# Fitting a nanobody to an integrase DNA-binding domain

Lysines and arginines make an awkward surface to grip: their tips are charged and well solvated, while their stems are greasy. The site considered here, on an integrase DNA-binding domain-containing protein from unclassified Betaproteobacteria, mixes such residues with uncharged ones across strands, loops and helix. Every structure and binding effect described below was predicted by computer, and none was measured.

Target sequence: MNLSDAAIRRAKTPSKPTKLSDGLGLYLYMTPAGGKLWRFKYRFHGKEKVMSFGGYPDVPLAEARNFRDAARRLVARQLDPMAVRKEQEAAARFAMSNSFAAVARQWWHHWKADRTEKHTQSVLIDA

Starting nanobody: QVQLQESGGGLVQAGGSLRLSCKASGISFIFDEMTWYRQAPGKERELVALIITGEGPWTVDSVKGRFTISRDNVQNTVYLEMNNLKPEDTAVYYCNAFDDRDGESYWGQGTQVTVSS

Modelled complex:
Amino acid sequence: MNLSDAAIRRAKTPSKPTKLSDGLGLYLYMTPAGGKLWRFKYRFHGKEKVMSFGGYPDVPLAEARNFRDAARRLVARQLDPMAVRKEQEAAARFAMSNSFAAVARQWWHHWKADRTEKHTQSVLIDA
Amino acid sequence: QVQLQESGGGLVQAGGSLRLSCKASGISFIFDEMTWYRQAPGKERELVALIITGEGPWTVDSVKGRFTISRDNVQNTVYLEMNNLKPEDTAVYYCNAFDDRDGESYWGQGTQVTVSS
């Protein structure tokens, strides 16, 4: 039987690091400090890798399962979900940096001489 | 390429102290999890201590109160302070780091700790 939210809440804080499996590579990593961290174990090009999805309860069981299923679809397509995440995070930082710079530049011009149109910058990220 | 280098091992009398260091190099690091393992002759490698980002440090019961794990993110180094050492602590100590950003786990080559009675 896979995990349930009730089982997770009832689980005692372990005396040593412990893994509670939900199947298909997803498990909850429980620490003696009381941490409950979602992890996904997978294989990619002959290498065993682990991916974190965040902590319970901020990331509930259903959301962790959605992350696992999305990562599994990428693996089936011969894409490394860790590499995809890193590209998405890098693209988000670049878009945020450009958006901040653009807003600051527009504000500077508005203050000095003529008003400039404020532009909404779209974040262009593919999964 | 990411590399972990342990240091600080050696021969020490029972009751003595050592500080192990594990310095990471290769890329900019804040690892999600840093772990010390040890392996005594003829035994399986066992978890000794860990530190997870956002969590407090943890040590196995057999070394609790004697060993302390800590990290210095500026120097990309994790430490294992070992006090009141006993002959049963004799082992090769390995540093392990897990980086959520690449999904990889890295191992050092190990450092020998020998505690004489």

Residues are numbered sequentially along each chain, without an antibody numbering scheme. Each design was built on the incumbent, the best design up to that point. Substitutions always refer to the binder.

## I52->D

I52 in CDR2 had no assignable contacts, because the starting nanobody could not be placed reliably on the target. With aspartate, predicted binding came out weaker. This design's placement was also uncertain, so contacts offered no explanation.

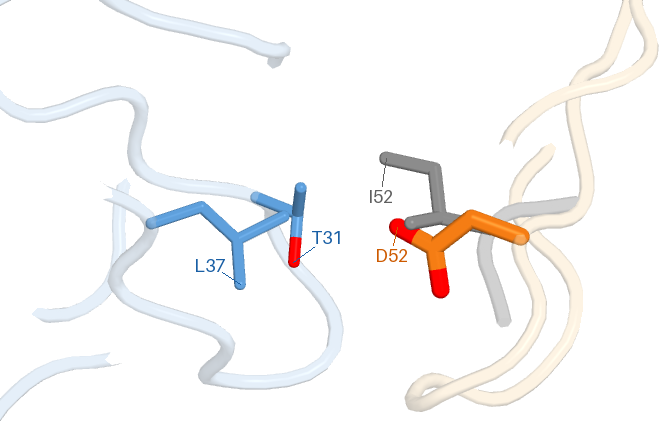
I52->D near target T31 and L37, with the old binder laid onto the new pose (old side chain gray, new one orange, target residues blue). Each close-up shows one of several predicted models, with close polar atoms joined by dashes; the discussion ignores those that don't recur across predictions.

## F98->V, D100->N and G103->K

These CDR3 positions likewise had no known partners. The triple variant was predicted to bind less tightly than the incumbent. It found no dependable pose, and no single substitution could be blamed.

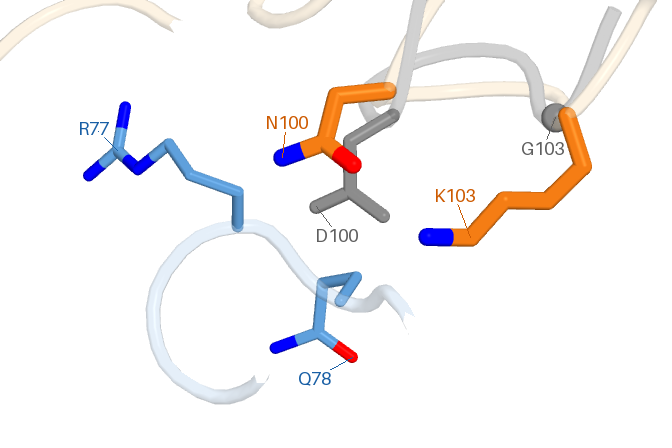
D100->N and G103->K near target R77 and Q78, with the old binder laid onto the new pose.

## F98->L

Here F98, still without a defined contact, was changed alone. Put simply, leucine made the modelled binder stick far more tightly, and this design became the incumbent. A credible pose emerged, with L98 against target V50. A flexible aliphatic side chain may have settled beside that valine more easily than a rigid ring.

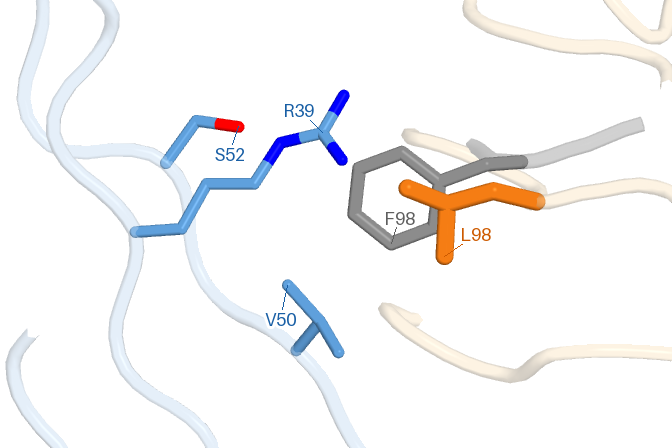
F98->L with target R39, V50 and S52.

## E55->T

E55 in CDR2 hydrogen-bonded to target T31 and lay against T31 and A33. The prediction for threonine was a steep drop in binding. The pose became unreliable, perhaps because the shorter side chain could not reproduce glutamate's hydrogen bond.

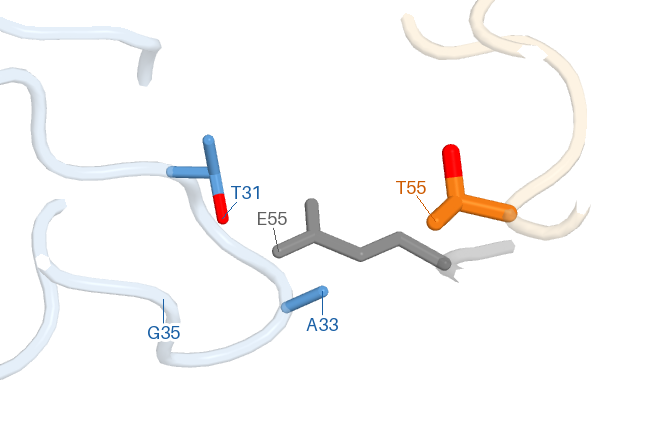
E55->T with target T31, A33 and G35.

## E33->D, W58->V and D100->T

E33 in CDR1 formed a salt bridge with target R39 and touched Y29. W58 in CDR2 hydrogen-bonded to the backbone of target S15 and covered K16, P17 and P32, while D100 grazed target S52 and M82. The incumbent remained the better predicted binder by a wide margin. The variant had no clear placement. Shortening the acid and removing the indole were both plausible, though unseparated, causes.

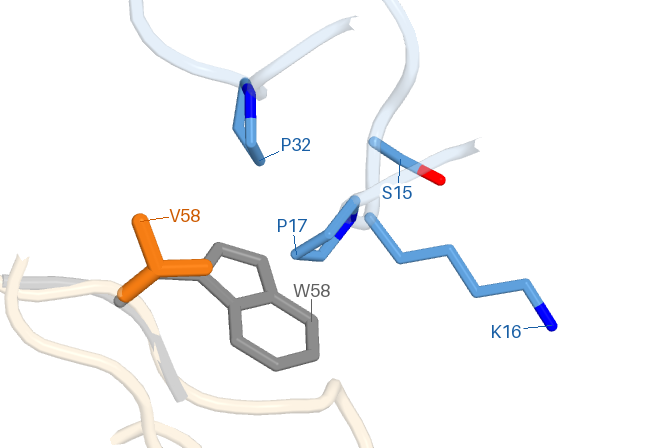
W58->V with target S15, K16, P17 and P32, the variant laid onto the earlier pose.

## G103->T

G103 made a backbone-to-backbone hydrogen bond with V50, on a target strand. With threonine, computed binding came out far weaker, and the pose was no longer trustworthy. Glycine probably allowed a close approach or a backbone conformation that a branched residue could not.

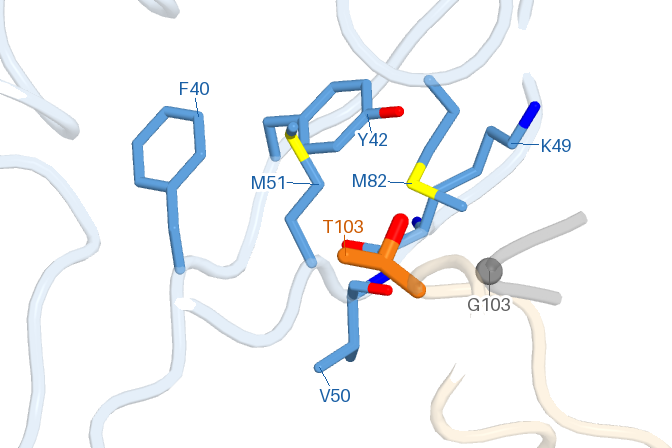
G103->T with target F40, Y42, K49, V50, M51 and M82, the variant laid onto the earlier pose.

## E104->I

E104 in CDR3 rested against target K47 and K49 and formed a salt bridge with K47. The isoleucine variant was predicted to bind about as tightly as the incumbent, which stayed in place. I104 touched only K49. Nonpolar contact may have offset the loss of an exposed ion pair.

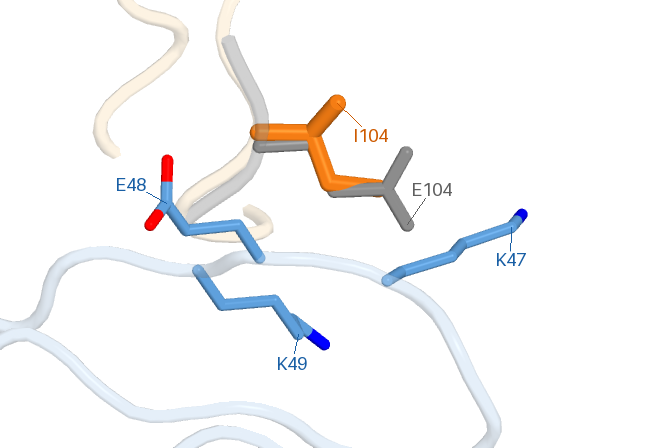
E104->I with target K47, E48 and K49.

## E104->L

The same glutamate, with its two lysine contacts and salt bridge, was next replaced by leucine. This made the modelled binder stick more tightly, and it became the incumbent. L104 lay against both target K47 and K49. Leucine branches farther from the backbone than isoleucine, which may have let it reach both lysine stems.

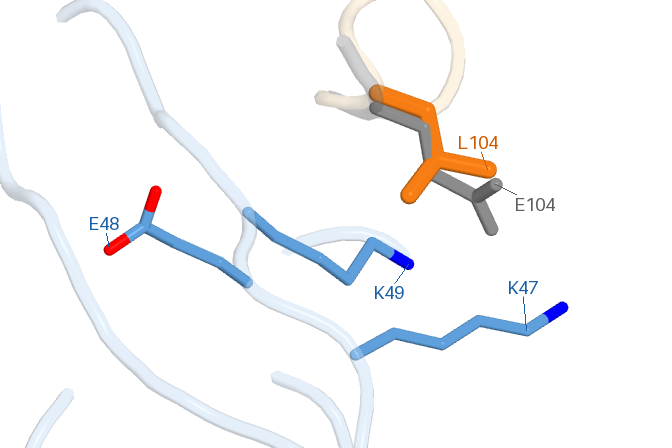
E104->L with target K47, E48 and K49.

## D102->S

D102 in CDR3 hydrogen-bonded through its backbone to target K49. Predicted binding was flat with serine, and aspartate was retained. S102 made the same bond, suggesting that the main chain mattered more here than the charge.

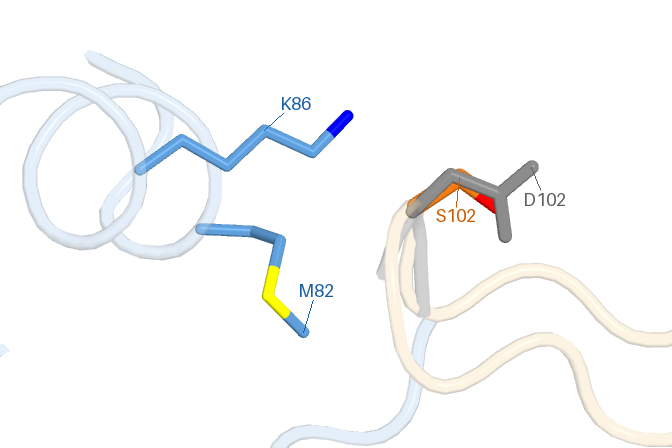
D102->S with target M82 and K86.

## L50->V, G56->P and R101->M

In CDR2, L50 touched target P17 and G56 had no steady partner. R101 in CDR3 brushed target M82 and K86. The incumbent far outperformed this combination in the prediction. V50 of the binder still met target P17, P56 reached target A33, and M101 kept the same faint contacts. Elsewhere, binder I52 gained target Y29, while binder E55 lost target A33. These small shifts did not explain so large a loss.

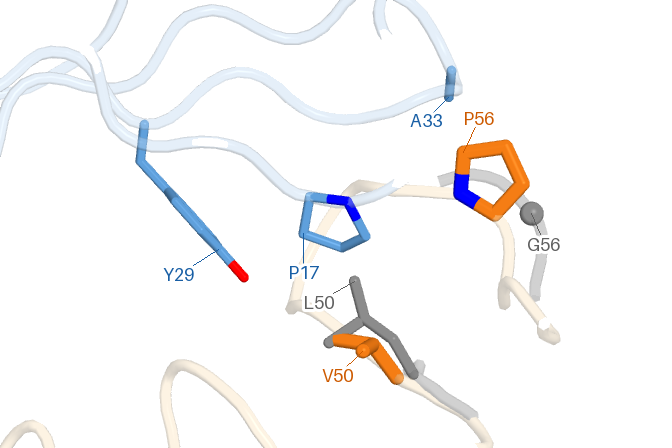
L50->V and G56->P with target P17, Y29 and A33.

## F31->L, G56->P and D100->L

Neither F31 in CDR1 nor G56 had a steady contact, and in this incumbent D100 hydrogen-bonded to target S52. With all three substitutions, predicted binding came out stronger, and all were carried forward. L31 remained free of stable contacts, P56 met target A33, and L100 rested on target S52. Added nonpolar contact or a stiffer CDR2 could have helped, but neither was isolated. Proline's presence here suggested that the previous loss involved L50->V or R101->M.

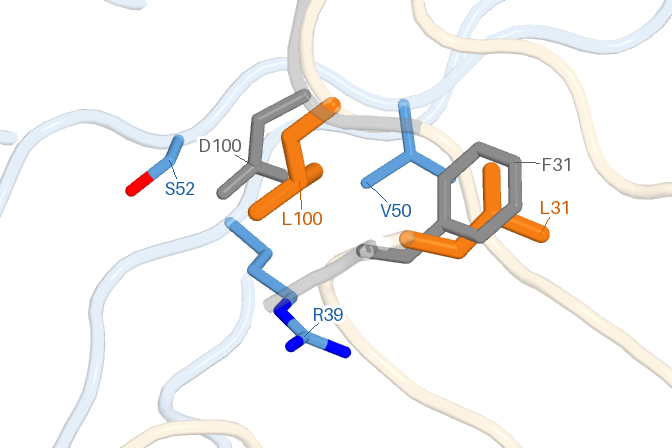
D100->L and F31->L with target R39, V50 and S52.

## E55->L

E55 still hydrogen-bonded to target T31 and touched T31 and A33. The leucine variant was predicted to bind far less tightly. L55 only skimmed target T31, A33 and G35. Together with the threonine result, this suggested that the position needed both reach and a polar tip.

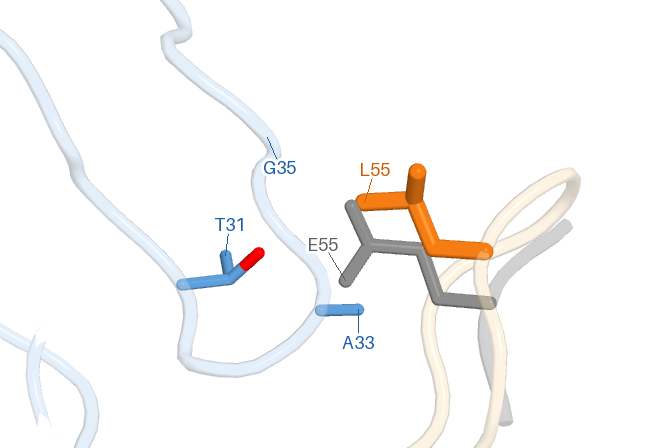
E55->L with target T31, A33 and G35.

## L50->A, R101->K and G103->V

L50 contacted target P17, the backbone of R101 now hydrogen-bonded to target K86, and G103 paired with target V50. Together, the substitutions made the modelled binder stick far less tightly. No reliable pose remained. Losing the glycine was a likely cause, given G103->T, although the other substitutions may have contributed.

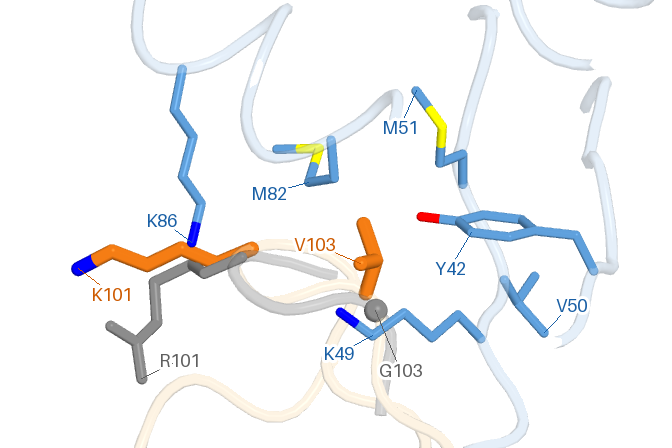
G103->V and R101->K with target Y42, K49, V50, M51, M82 and K86.

## L98->F, L100->R and S105->T

In CDR3, L98 now only grazed target R39 and V50, L100 lay on target S52, and S105 had no steady partner. Predicted binding stayed about level, and the incumbent was kept. F98 pressed against target R39 and V50, R100 brought its positive charge near R39, and T105 made no stable contact. Better packing may have cancelled repulsion. Phenylalanine was evidently tolerated in this setting, so leucine's earlier advantage may have depended on its neighbours.

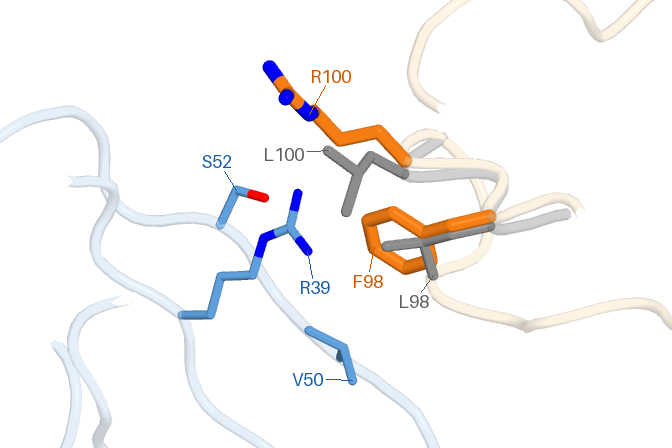
L100->R and L98->F with target R39, V50 and S52.

## E33->P, G103->P and L104->S

E33 held the salt bridge to target R39, G103 bonded to target V50, and L104 covered target K47 and K49. The incumbent was by far the better predicted binder. The variant could not be placed with confidence. Each substitution threatened a contact: proline lacks both a charge and a backbone NH, and serine offers little nonpolar surface.

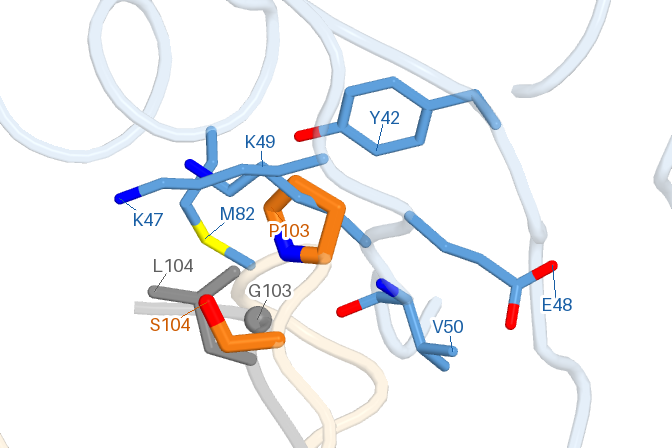
G103->P and L104->S with target Y42, K47, E48, K49, V50 and M82, the variant laid onto the earlier pose.

## L98->V, L100->V and R101->L

L98 lightly touched target R39 and V50, L100 sat on target S52, and the R101 backbone bonded to target K86. With these substitutions, computed binding came out far weaker. The pose was uncertain. Two shorter, beta-branched residues may have reshaped CDR3, but the loss of arginine could equally have mattered.

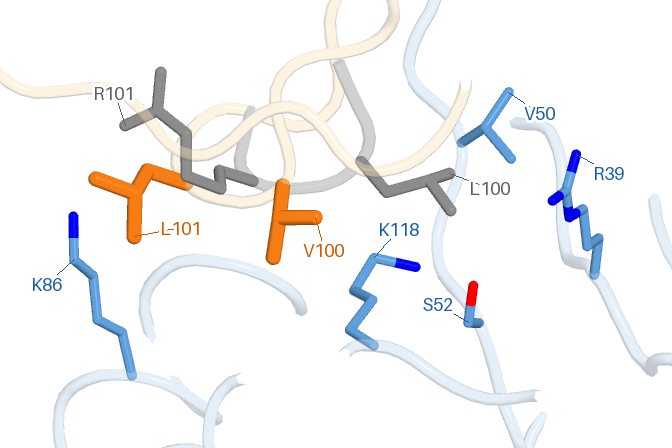
L100->V and R101->L with target R39, V50, S52, K86 and K118.

## E33->K

This substitution reversed the charge of E33, the salt-bridge partner of target R39. The variant was predicted to bind far less tightly and had no dependable pose. Attraction to the arginine had probably turned into repulsion.

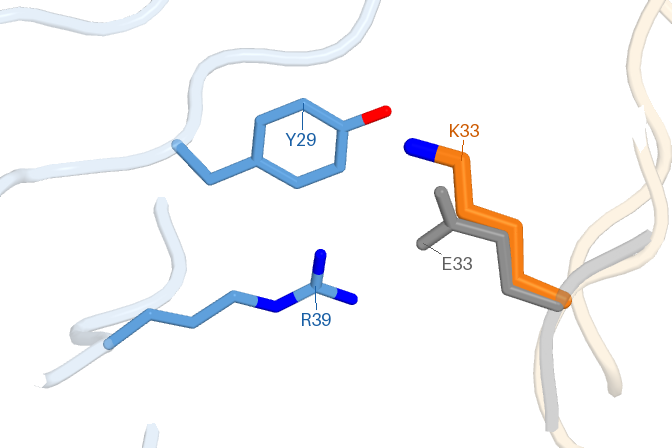
E33->K with target Y29 and R39, the variant laid onto the earlier pose.

## L100->R, G103->I and L104->I

L100 touched target S52, G103 paired with target V50, and L104 spanned target K47 and K49. The trio made the modelled binder stick far less tightly, leaving its placement unresolved. Arginine at 100 and isoleucine at 104 had each appeared in designs that held level, which made G103->I the main suspect.

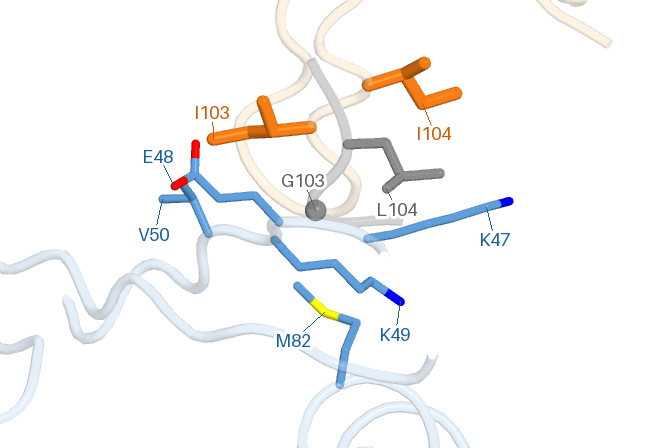
G103->I and L104->I with target K47, E48, K49, V50 and M82, the variant laid onto the earlier pose.

## The final design

The best design carried F31->L, G56->P, F98->L, D100->L and E104->L. It was predicted to bind far better than the starting nanobody, although its modelled interface was only moderately certain.

Final sequence: QVQLQESGGGLVQAGGSLRLSCKASGISFILDEMTWYRQAPGKERELVALIITGEPPWTVDSVKGRFTISRDNVQNTVYLEMNNLKPEDTAVYYCNALDLRDGLSYWGQGTQVTVSS

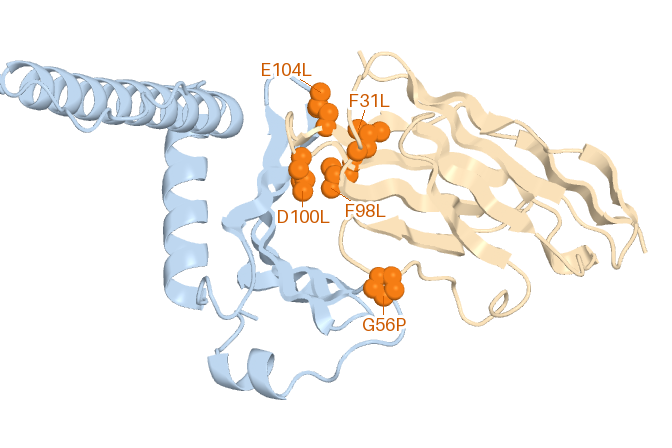
The final complex, with the target pale blue, the binder pale orange, and side chains that differ from the start as orange spheres.

## What this target wants

The predictions favored a CDR3 whose backbone at 101 to 103 bonded to target K86, K49 and V50. Glycine belonged at 103, since every design that replaced it lost ground, whereas 102 accepted serine. Leucine at 104 suited the stems of target K47 and K49 better than an acid did. Leucines at 98 and 100 also served well, with some room for alternatives.

Elsewhere, the predictions favored two glutamates, binder E33 facing target R39 and binder E55 bonding to target T31. Binder W58, L50 and framework L47 gathered around target P17, and binder P56 met target A33, though none of these was tested alone.

The substitutions to avoid, on this computed evidence, were any side chain at 103, a positive charge at 33, and a short or nonpolar residue at 55. Shrinking binder L50 or W58, or replacing R101, was also suspect, but only on the evidence of combined substitutions.